# A helical minibinder against a FabZ family dehydratase

The starting design was an 83-residue minibinder, set across strands and loops of a Microbulbifer 3-hydroxyacyl-ACP dehydratase of the FabZ family.

Target sequence: MYKTIDIRELIPHREPFLLIDQIVDYSPGVALHAQRSVSESDYWFKGHFPGFPIMPGVLVTEALAQSCAAFLALEAKSITDTQKLAADQVYVLLHSDIKFPKAVFPGAPLELRVKIVSDSDAFREFKVQALQSGKICARGTLKVSATSLQAVDHTKAQPA

Starting binder: SDKMRESLEKLIDEEGYSEAQREKLLEAYDDYIKSMTPEEKKKLFDENGQIREQARAILLASLESDEEDKKAKESFYNDDDDQ

The predicted pose of the binder on its target:
């Protein structure tokens, strides 16, 4: 059921910087599992590295951060429509502590697992893992914080 | 497969690991390689089964952390915070 959710309805990211394809599973208040195809045609492989394609660790980290944002978007929907943190809100990455035990090669999809461990006024903290072919290729923690994209009054009614 | 494992054995010997470490690395390799697709194997090994130059450090690091990574994977949803 979660695979039919349009990611663009959950998070504001767009191509070429939308790094998750679909939600595989969601446990309200607990965790989310997202997925991304990793293709040799992905733009970063042209330069990272010629003849030795590895998805950059910083982009694996970004895919994990977008998975955290998707979790928080689903949490907002399940709590209340009247208290939604507004369609304008985005989450930005404040801190990452990630190790990269295995290189991510093109081929098998990247499985992105995030679990909320702390929800404070200042930020949300997540335990995160990325797997390819059943093996950990990234793991650690991320901290994200909400920020607003609210338009100024004279820009009226047309968010980006 | 025998050539790939032999290539790793030579690399391990060059790096000077203890016999106990060597056995752990080879056990980790045997488990790691089972889950790899042929395309993923080609990223680490050349057509003759030799570890590609660019992959030597990456492969060793992967194998060295394997036990910790397995524990982290298995415990992801069963954290003490779930109490």
């Amino acid at each position: 059921m979660y695979k039919t959710i349009d990611i663009r309805e959950l998070i504001p990211h767009r191509e070429p910087f939308l790094l998750i394809d679909q939600i595989v599973d969601y446990s309200p208040g607990v965790a989310l599992h997202a997925q991304r195809s990793v293709s040799e045609s992905d733009y970063w492989f042209k330069g990272h590295f010629p003849g030795f394609p590895i998805m950059p660790g910083v982009l694996v980290t970004e895919a994990l951060a977008q998975s955290c944002a998707a979790f928080l978007a689903l949490e907002a929907k399940s709590i209340t429509d009247t208290q939604k943190l507004a369609a304008d809100q985005v989450y930005v990455l404040l801190h990452s502590d990630i190790k990269f035990p295995k290189a991510v090669f093109p081929g098998a999809p990247l499985e992105l697992r995030v679990k909320i461990v702390s929800d404070s006024d200042a930020f949300r903290e997540f335990k995160v893992q990325a797997l390819q072919s059943g093996k950990i290729c990234a793991r650690g923690t991320l901290k994200v914080s909400a920020t607003s994209l609210q338009a100024v009054d004279h820009t009226k009614a047309q968010p980006a | 497969s025998d050539k790939m494992r032999e290539s790793l054995e030579k690399l391990i010997d060059e790096e000077g690991y203890s016999e106990a470490q060597r056995e752990k690395l080879l056990e980790a390799y045997d488990d790691y390689i089972k889950s790899m697709t042929p395309e993923e194997k080609k990223k680490l090994f050349d057509e003759n089964g030799q570890i590609r130059e660019q992959a030597r450090a990456i492969l060793l690091a992967s194998l060295e952390s394997d036990e910790e990574d397995k524990k982290a994977k298995e415990s992801f949803y069963n954290d003490d915070d779930d109490q």

Helix 4 ran from the target's F52, past P101 and R139, to the strands around K115 and K127, where binder F76 rested. Helix 3 lay against target P53 and F105, and helix 2 met target K102 and K135. All structures and binding effects here came from computation rather than measurement. Each step was built on the baseline, the best design up to that point.

## Helix 3 and the F105 loop

Versus the starting design, K43Y with S62A and K73A was predicted to bind better. Binder K43 had formed a salt bridge with target E40. The tyrosine hydrogen-bonded there instead, kept the target's P53 and F105, and added F52 and P106, ring-shaped side chains that suit an aromatic partner. Both alanines gave up contacts, so the tyrosine was the likeliest contributor, though it was not tested alone. All three were carried forward.

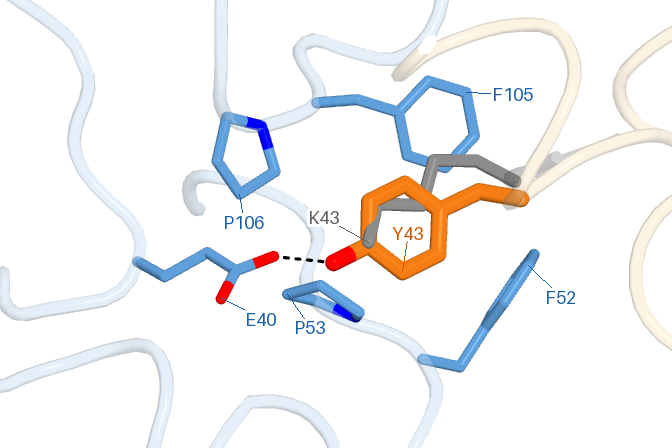
K43Y beside target E40, F52, P53, F105 and P106, with the old side chain gray, the new one orange and target residues blue. The close-ups each come from a single predicted structure, whose polar contacts are dashed; the text goes by what most predictions agree on, which may be fewer bonds.

When E39R, Y43R and A73M went in, predicted affinity fell. R43 paired with target E40 but let go of F52 and P53, R39 lost touch with target G107, and M73 added target L131. A salt bridge seemed a poor exchange for the ring's broad contact.

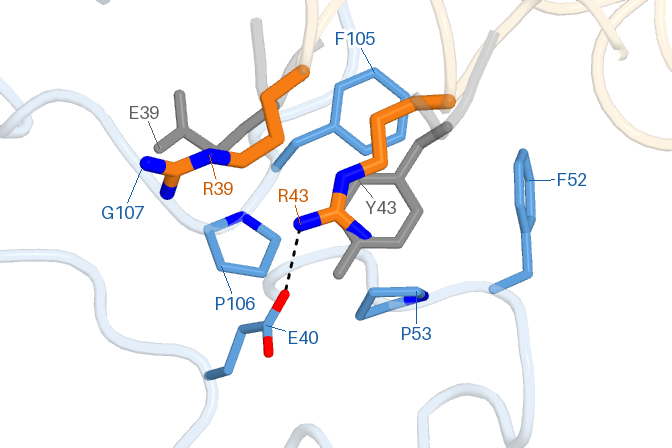
Y43R and E39R near target E40, F52, P53, F105, P106 and G107.

With E40D and A61K introduced, modelled affinity rose. The binder's shorter D40 kept the salt bridge to target K102 but left F105, while K61 only grazed target F100 and P101. The contacts did not explain the gain. Both changes joined the baseline.

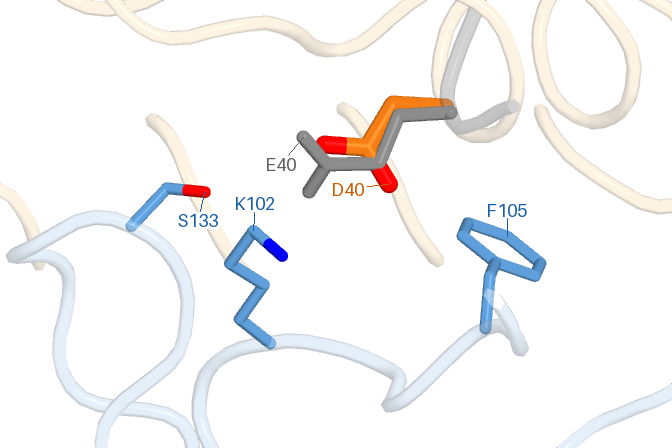
Binder E40D with target K102, F105 and S133.

Versus that baseline, L44Y was predicted to bind better. Leucine and tyrosine both lay against target F105, so the gain probably came from a broader, aromatic face meeting that ring. Nearby, binder D66 replaced D40 as the partner of target K102. This single change was kept.

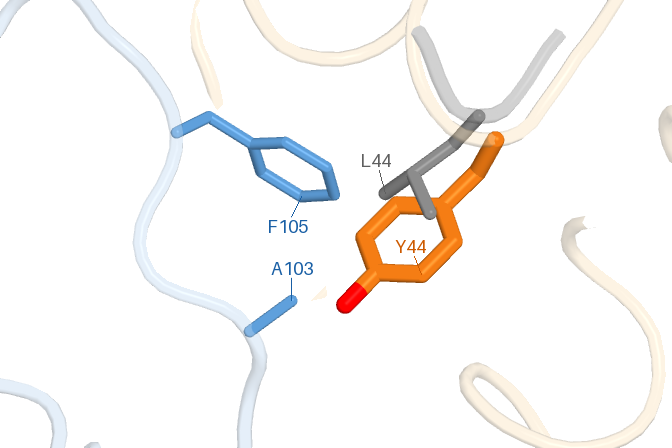
L44Y beside target A103 and F105.

When D40Q and I51V were put in, computed affinity held about level. Q40 settled against target F105, where the aspartate had only brushed P106, and neither residue at binder position 51 made lasting contact. The baseline stayed.

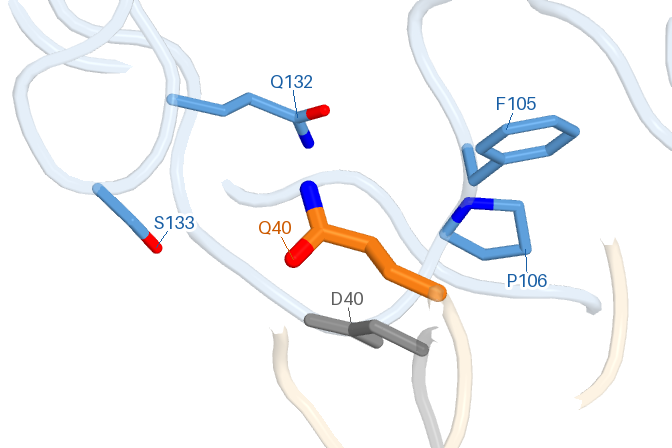
D40Q near target F105, P106, Q132 and S133.

## Helix 4 and the flanking charges

With I58M, A62W and D82Q introduced, predicted affinity fell sharply. M58 kept target F52 and added I54. W62 reached target K135 but lost the alanine's backbone hydrogen bond to P101, and binder D31 came away from K135, suggesting that the indole crowded a close approach. Neutral Q82 also gave up the salt bridge to target K115.

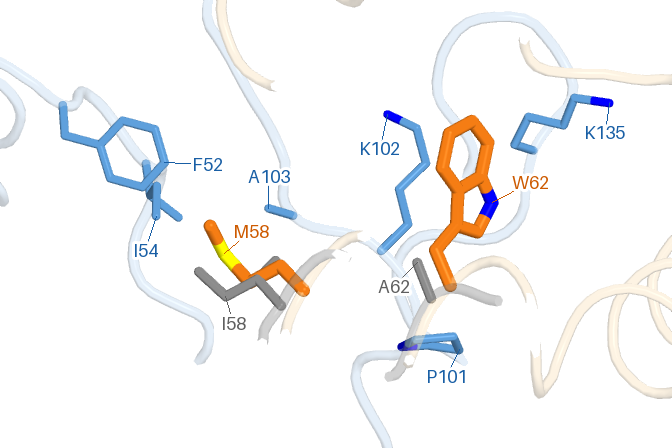
I58M and A62W among target F52, I54, P101, K102, A103 and K135.

Versus the baseline, D66G with D69E and D82T was computed to bind worse. The longer E69 kept target R139 and gained K99, but G66 and T82 forfeited salt bridges to target K102 and K115, and binder D31 lost K135. On such a lysine-rich surface, removing carboxylates plausibly outweighed the new pairing.

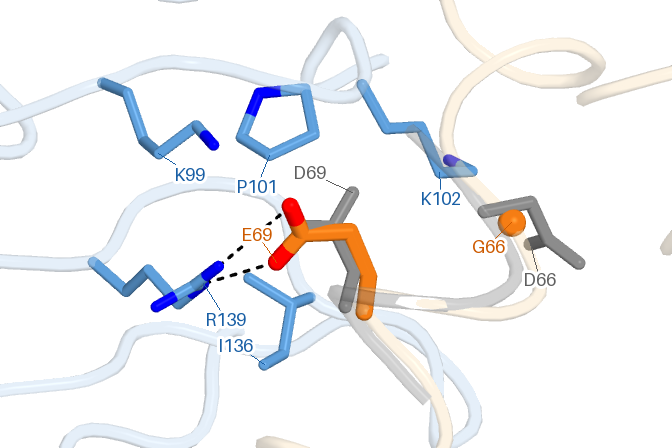
D69E and D66G with target K99, P101, K102, I136 and R139.

When D31G, I58A and D81E went in, modelled affinity dropped steeply. G31 lost its hold on target K135, A58 was too short for target F52, and E81, though still acidic, no longer paired with target K127. Any of these losses could have mattered.

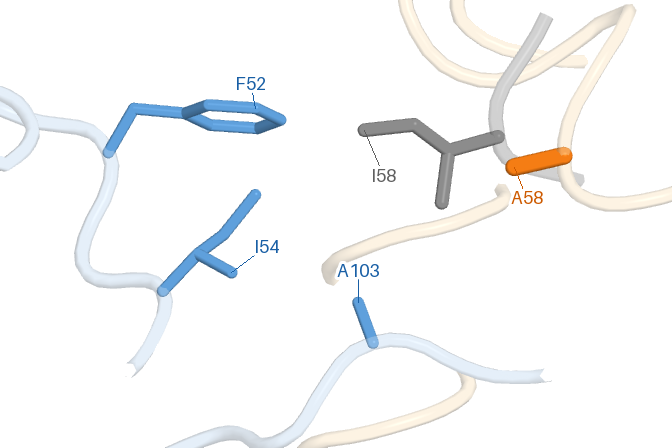
I58A near target F52, I54 and A103.

## Around K135 and the target's strands

With S35Y and D40L introduced, predicted affinity fell a long way. Y35 lay against target G107 and A108, whereas the serine had skimmed K135, and L40 met target F105. The whole binder shifted, pulling its D31 off target K135 and its Y32 off K102. The new contacts apparently came at the expense of the original seating.

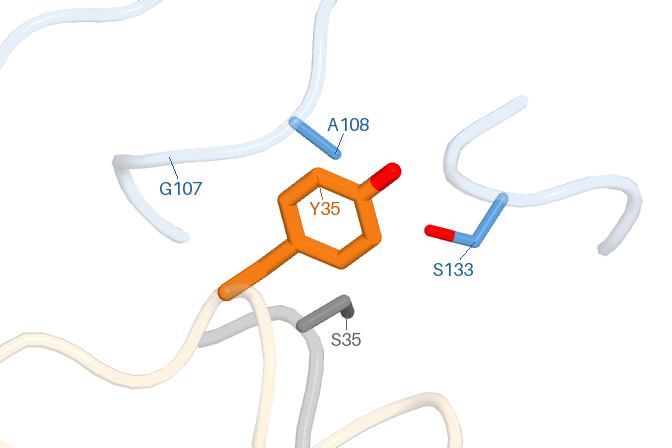
S35Y near target G107, A108 and S133, with the old binder laid onto the new pose.

Versus the baseline, D40T with A73V and F76Y was predicted to bind worse. T40 picked up target F105, while V73 kept target I136 but lost the backbone hydrogen bond to R113. Y76 hydrogen-bonded to the backbone of target V114, yet no longer packed against V114 or V128. A hydroxyl may have suited this pocket poorly, although valine, being beta-branched, is also awkward in a helix.

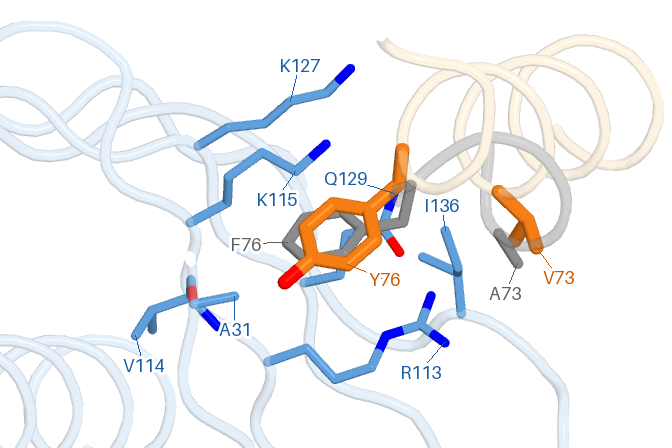
F76Y and A73V against target A31, R113, V114, K115, K127, Q129 and I136.

When I58R and A72G were put in, computed affinity fell heavily. The complex could not be modelled reliably, so the new contacts were unknown. I58 had covered target F52, an unpromising place for a charge. A72 had rested on target R139 and hydrogen-bonded through its backbone to Q129, and glycine could have loosened that helical turn.

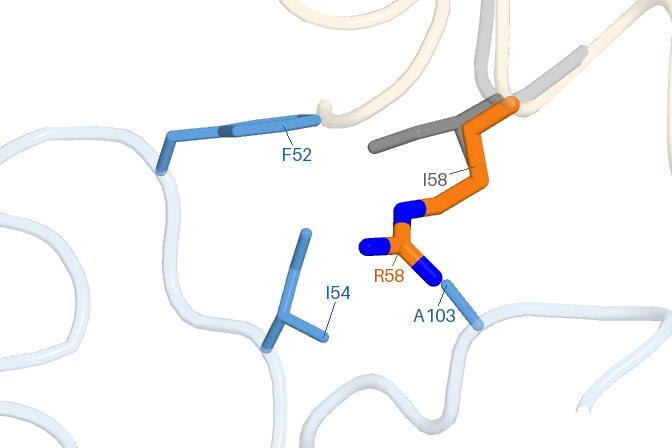
I58R with target F52, I54 and A103.

## The P101 loop and its neighbours

With A62L introduced alone, modelled affinity fell. Like tryptophan, leucine reached target K135 and lost the backbone hydrogen bond to P101. Binder D31 parted from target K135, and binder Y32 from K102. I read this as a position where bulk pushed the neighbours off their partners.

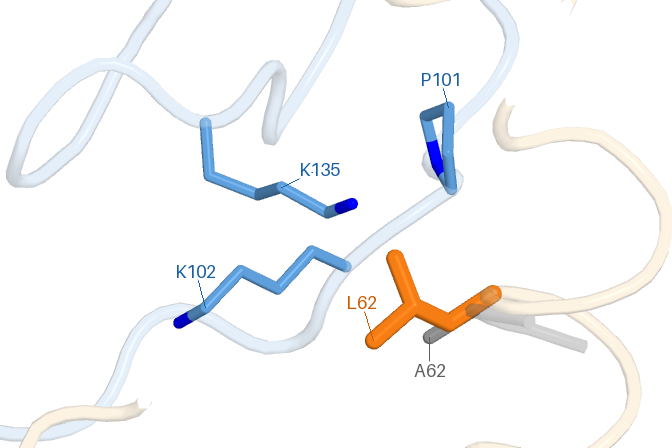
A62L beside target P101, K102 and K135.

Versus the baseline, D31Y with S65Y and A72T was predicted to bind much worse. Y31 could not replace the salt bridge to target K135, and T72 swapped target R139 for I136. Y65 gained a firmer contact with target P101 than the serine had, but binder A62 and D69 lost theirs, perhaps displaced by the ring.

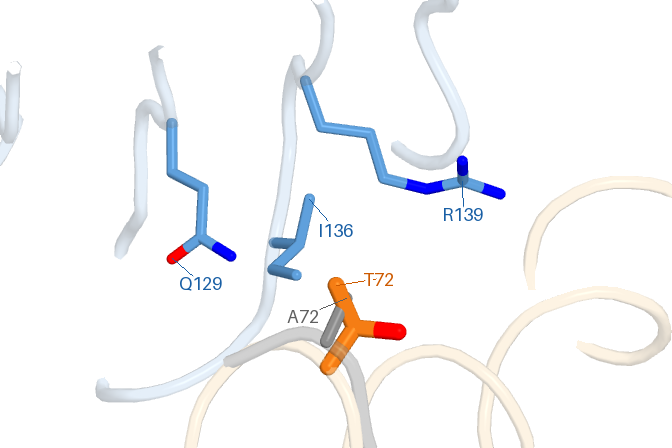
A72T with target Q129, I136 and R139.

When D40Q went in by itself, computed affinity held roughly steady. The glutamine again met target F105 without benefit. The backbone hydrogen bonds of binder D31 and A62 both disappeared here, a caution against blaming other losses on those bonds alone. The aspartate was retained.

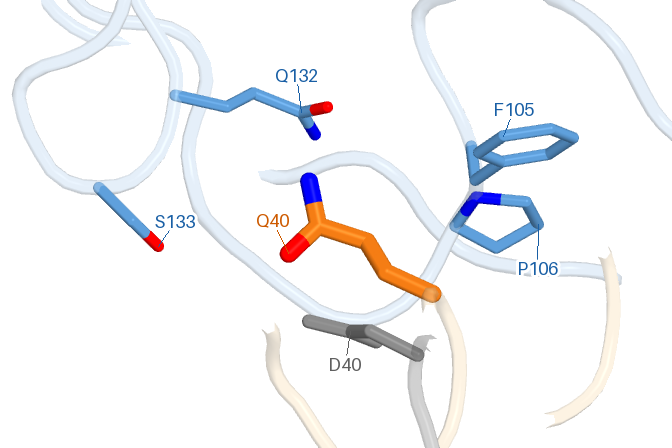
D40Q alongside target F105, P106, Q132 and S133.

With Y43F and A62L introduced, predicted affinity fell sharply. F43 kept target P53 and F105 but traded P106 for F52 and I54, while L62 only skimmed target P101 and K102. Since A62L alone had cost less, removing the tyrosine's hydroxyl probably added to the penalty, at least in this combination.

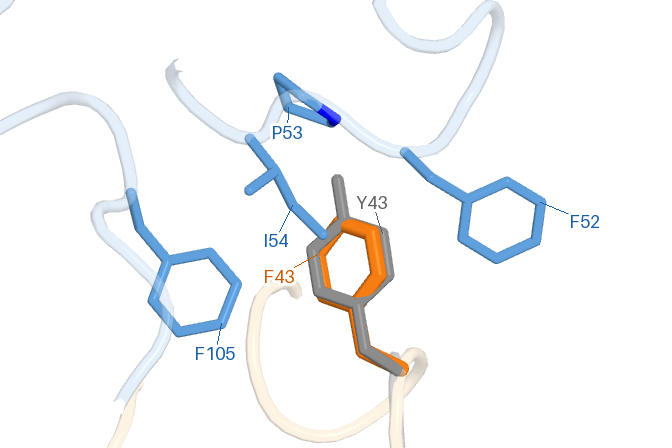
Y43F with target F52, P53, I54 and F105, the old binder laid onto the new pose.

## Helices 2 and 4 beside K102

Versus the baseline, D31E with Y32F was computed to bind far worse. No trustworthy placement of the binder emerged. D31 had paired with target K135, and Y32 had lain against target K102 and K135. Both changes were conservative, so the acid's length, the ring's hydroxyl or both may have mattered.

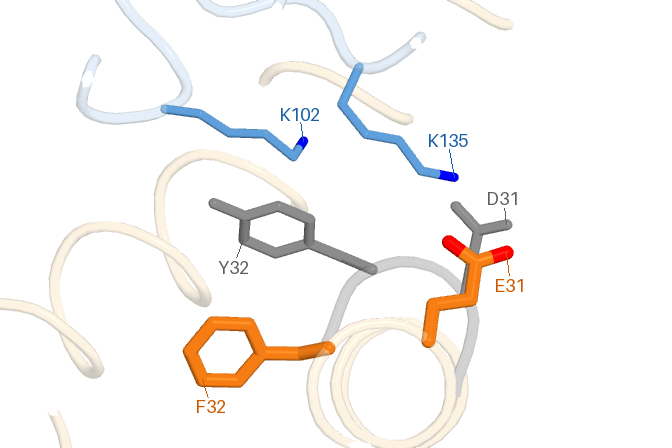
Y32F and D31E near target K102 and K135, with the variant laid onto the earlier design's pose.

When A55R, A62M and Y77E were put in, modelled affinity dropped steeply. Again the binder's position was too uncertain to read contacts from. Charges had replaced A55, against target F52, and Y77, against target A31 and R113, while methionine added bulk beside target P101. Their effects could not be separated.

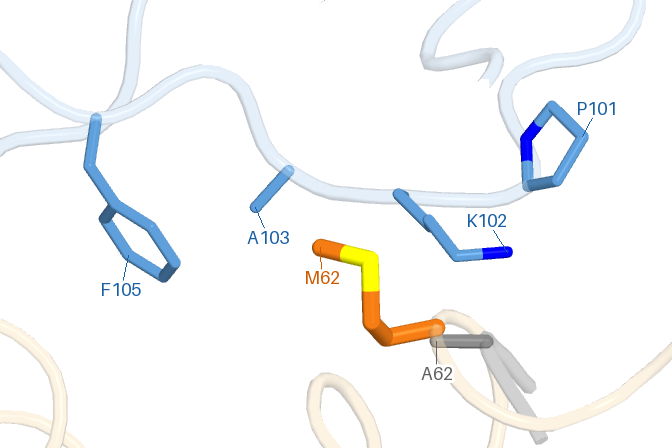
A62M near target P101, K102, A103 and F105, with the variant laid onto the earlier design's pose.

## What this target wants

The best design was the baseline reached at the fourth step, carrying E40D, K43Y, L44Y, A61K, S62A and K73A. It was predicted to bind far better than the start, with a confidently modelled interface.

Final binder: SDKMRESLEKLIDEEGYSEAQREKLLEAYDDYIKSMTPEDKKYYFDENGQIREQARAILLKALESDEEDKKAAESFYNDDDDQ

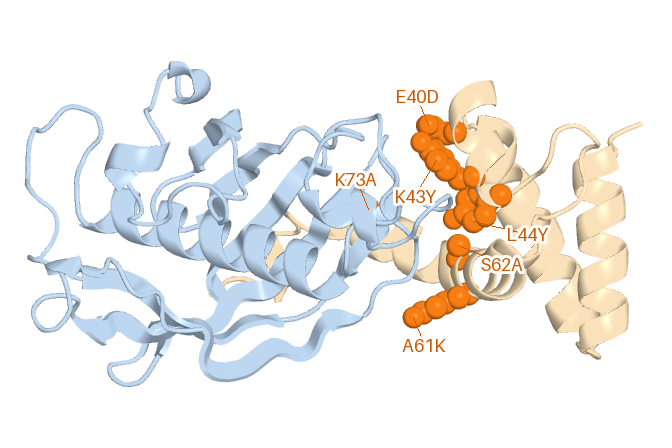
The final complex, with the target pale blue, the binder pale orange and side chains that differ from the start as orange spheres.

The predictions favored tyrosines at binder positions 43 and 44, over the target's P53, F105 and P106. They also favored keeping binder A55 and I58 against target F52, and binder F76 and Y77 on the strands. Where helix 4 ran close to the target, they preferred small residues: alanine at 62, 72 and 73. The best design met the target's K135, K102, R139, K127 and K115 with aspartates at binder positions 31, 66, 69, 81 and 82 respectively, and kept binder Y32 against K102 and K135. Most of these preferences were inferred from combined changes; the clearest single effects were the gain from L44Y and the loss from A62L.

Binder position 40 accepted glutamine as readily as aspartate. Otherwise, the predictions argued against bulk at 62, charged residues facing target F52, stripping acids from beside the target's lysines, and large additions that pulled helix 2 away from target K135.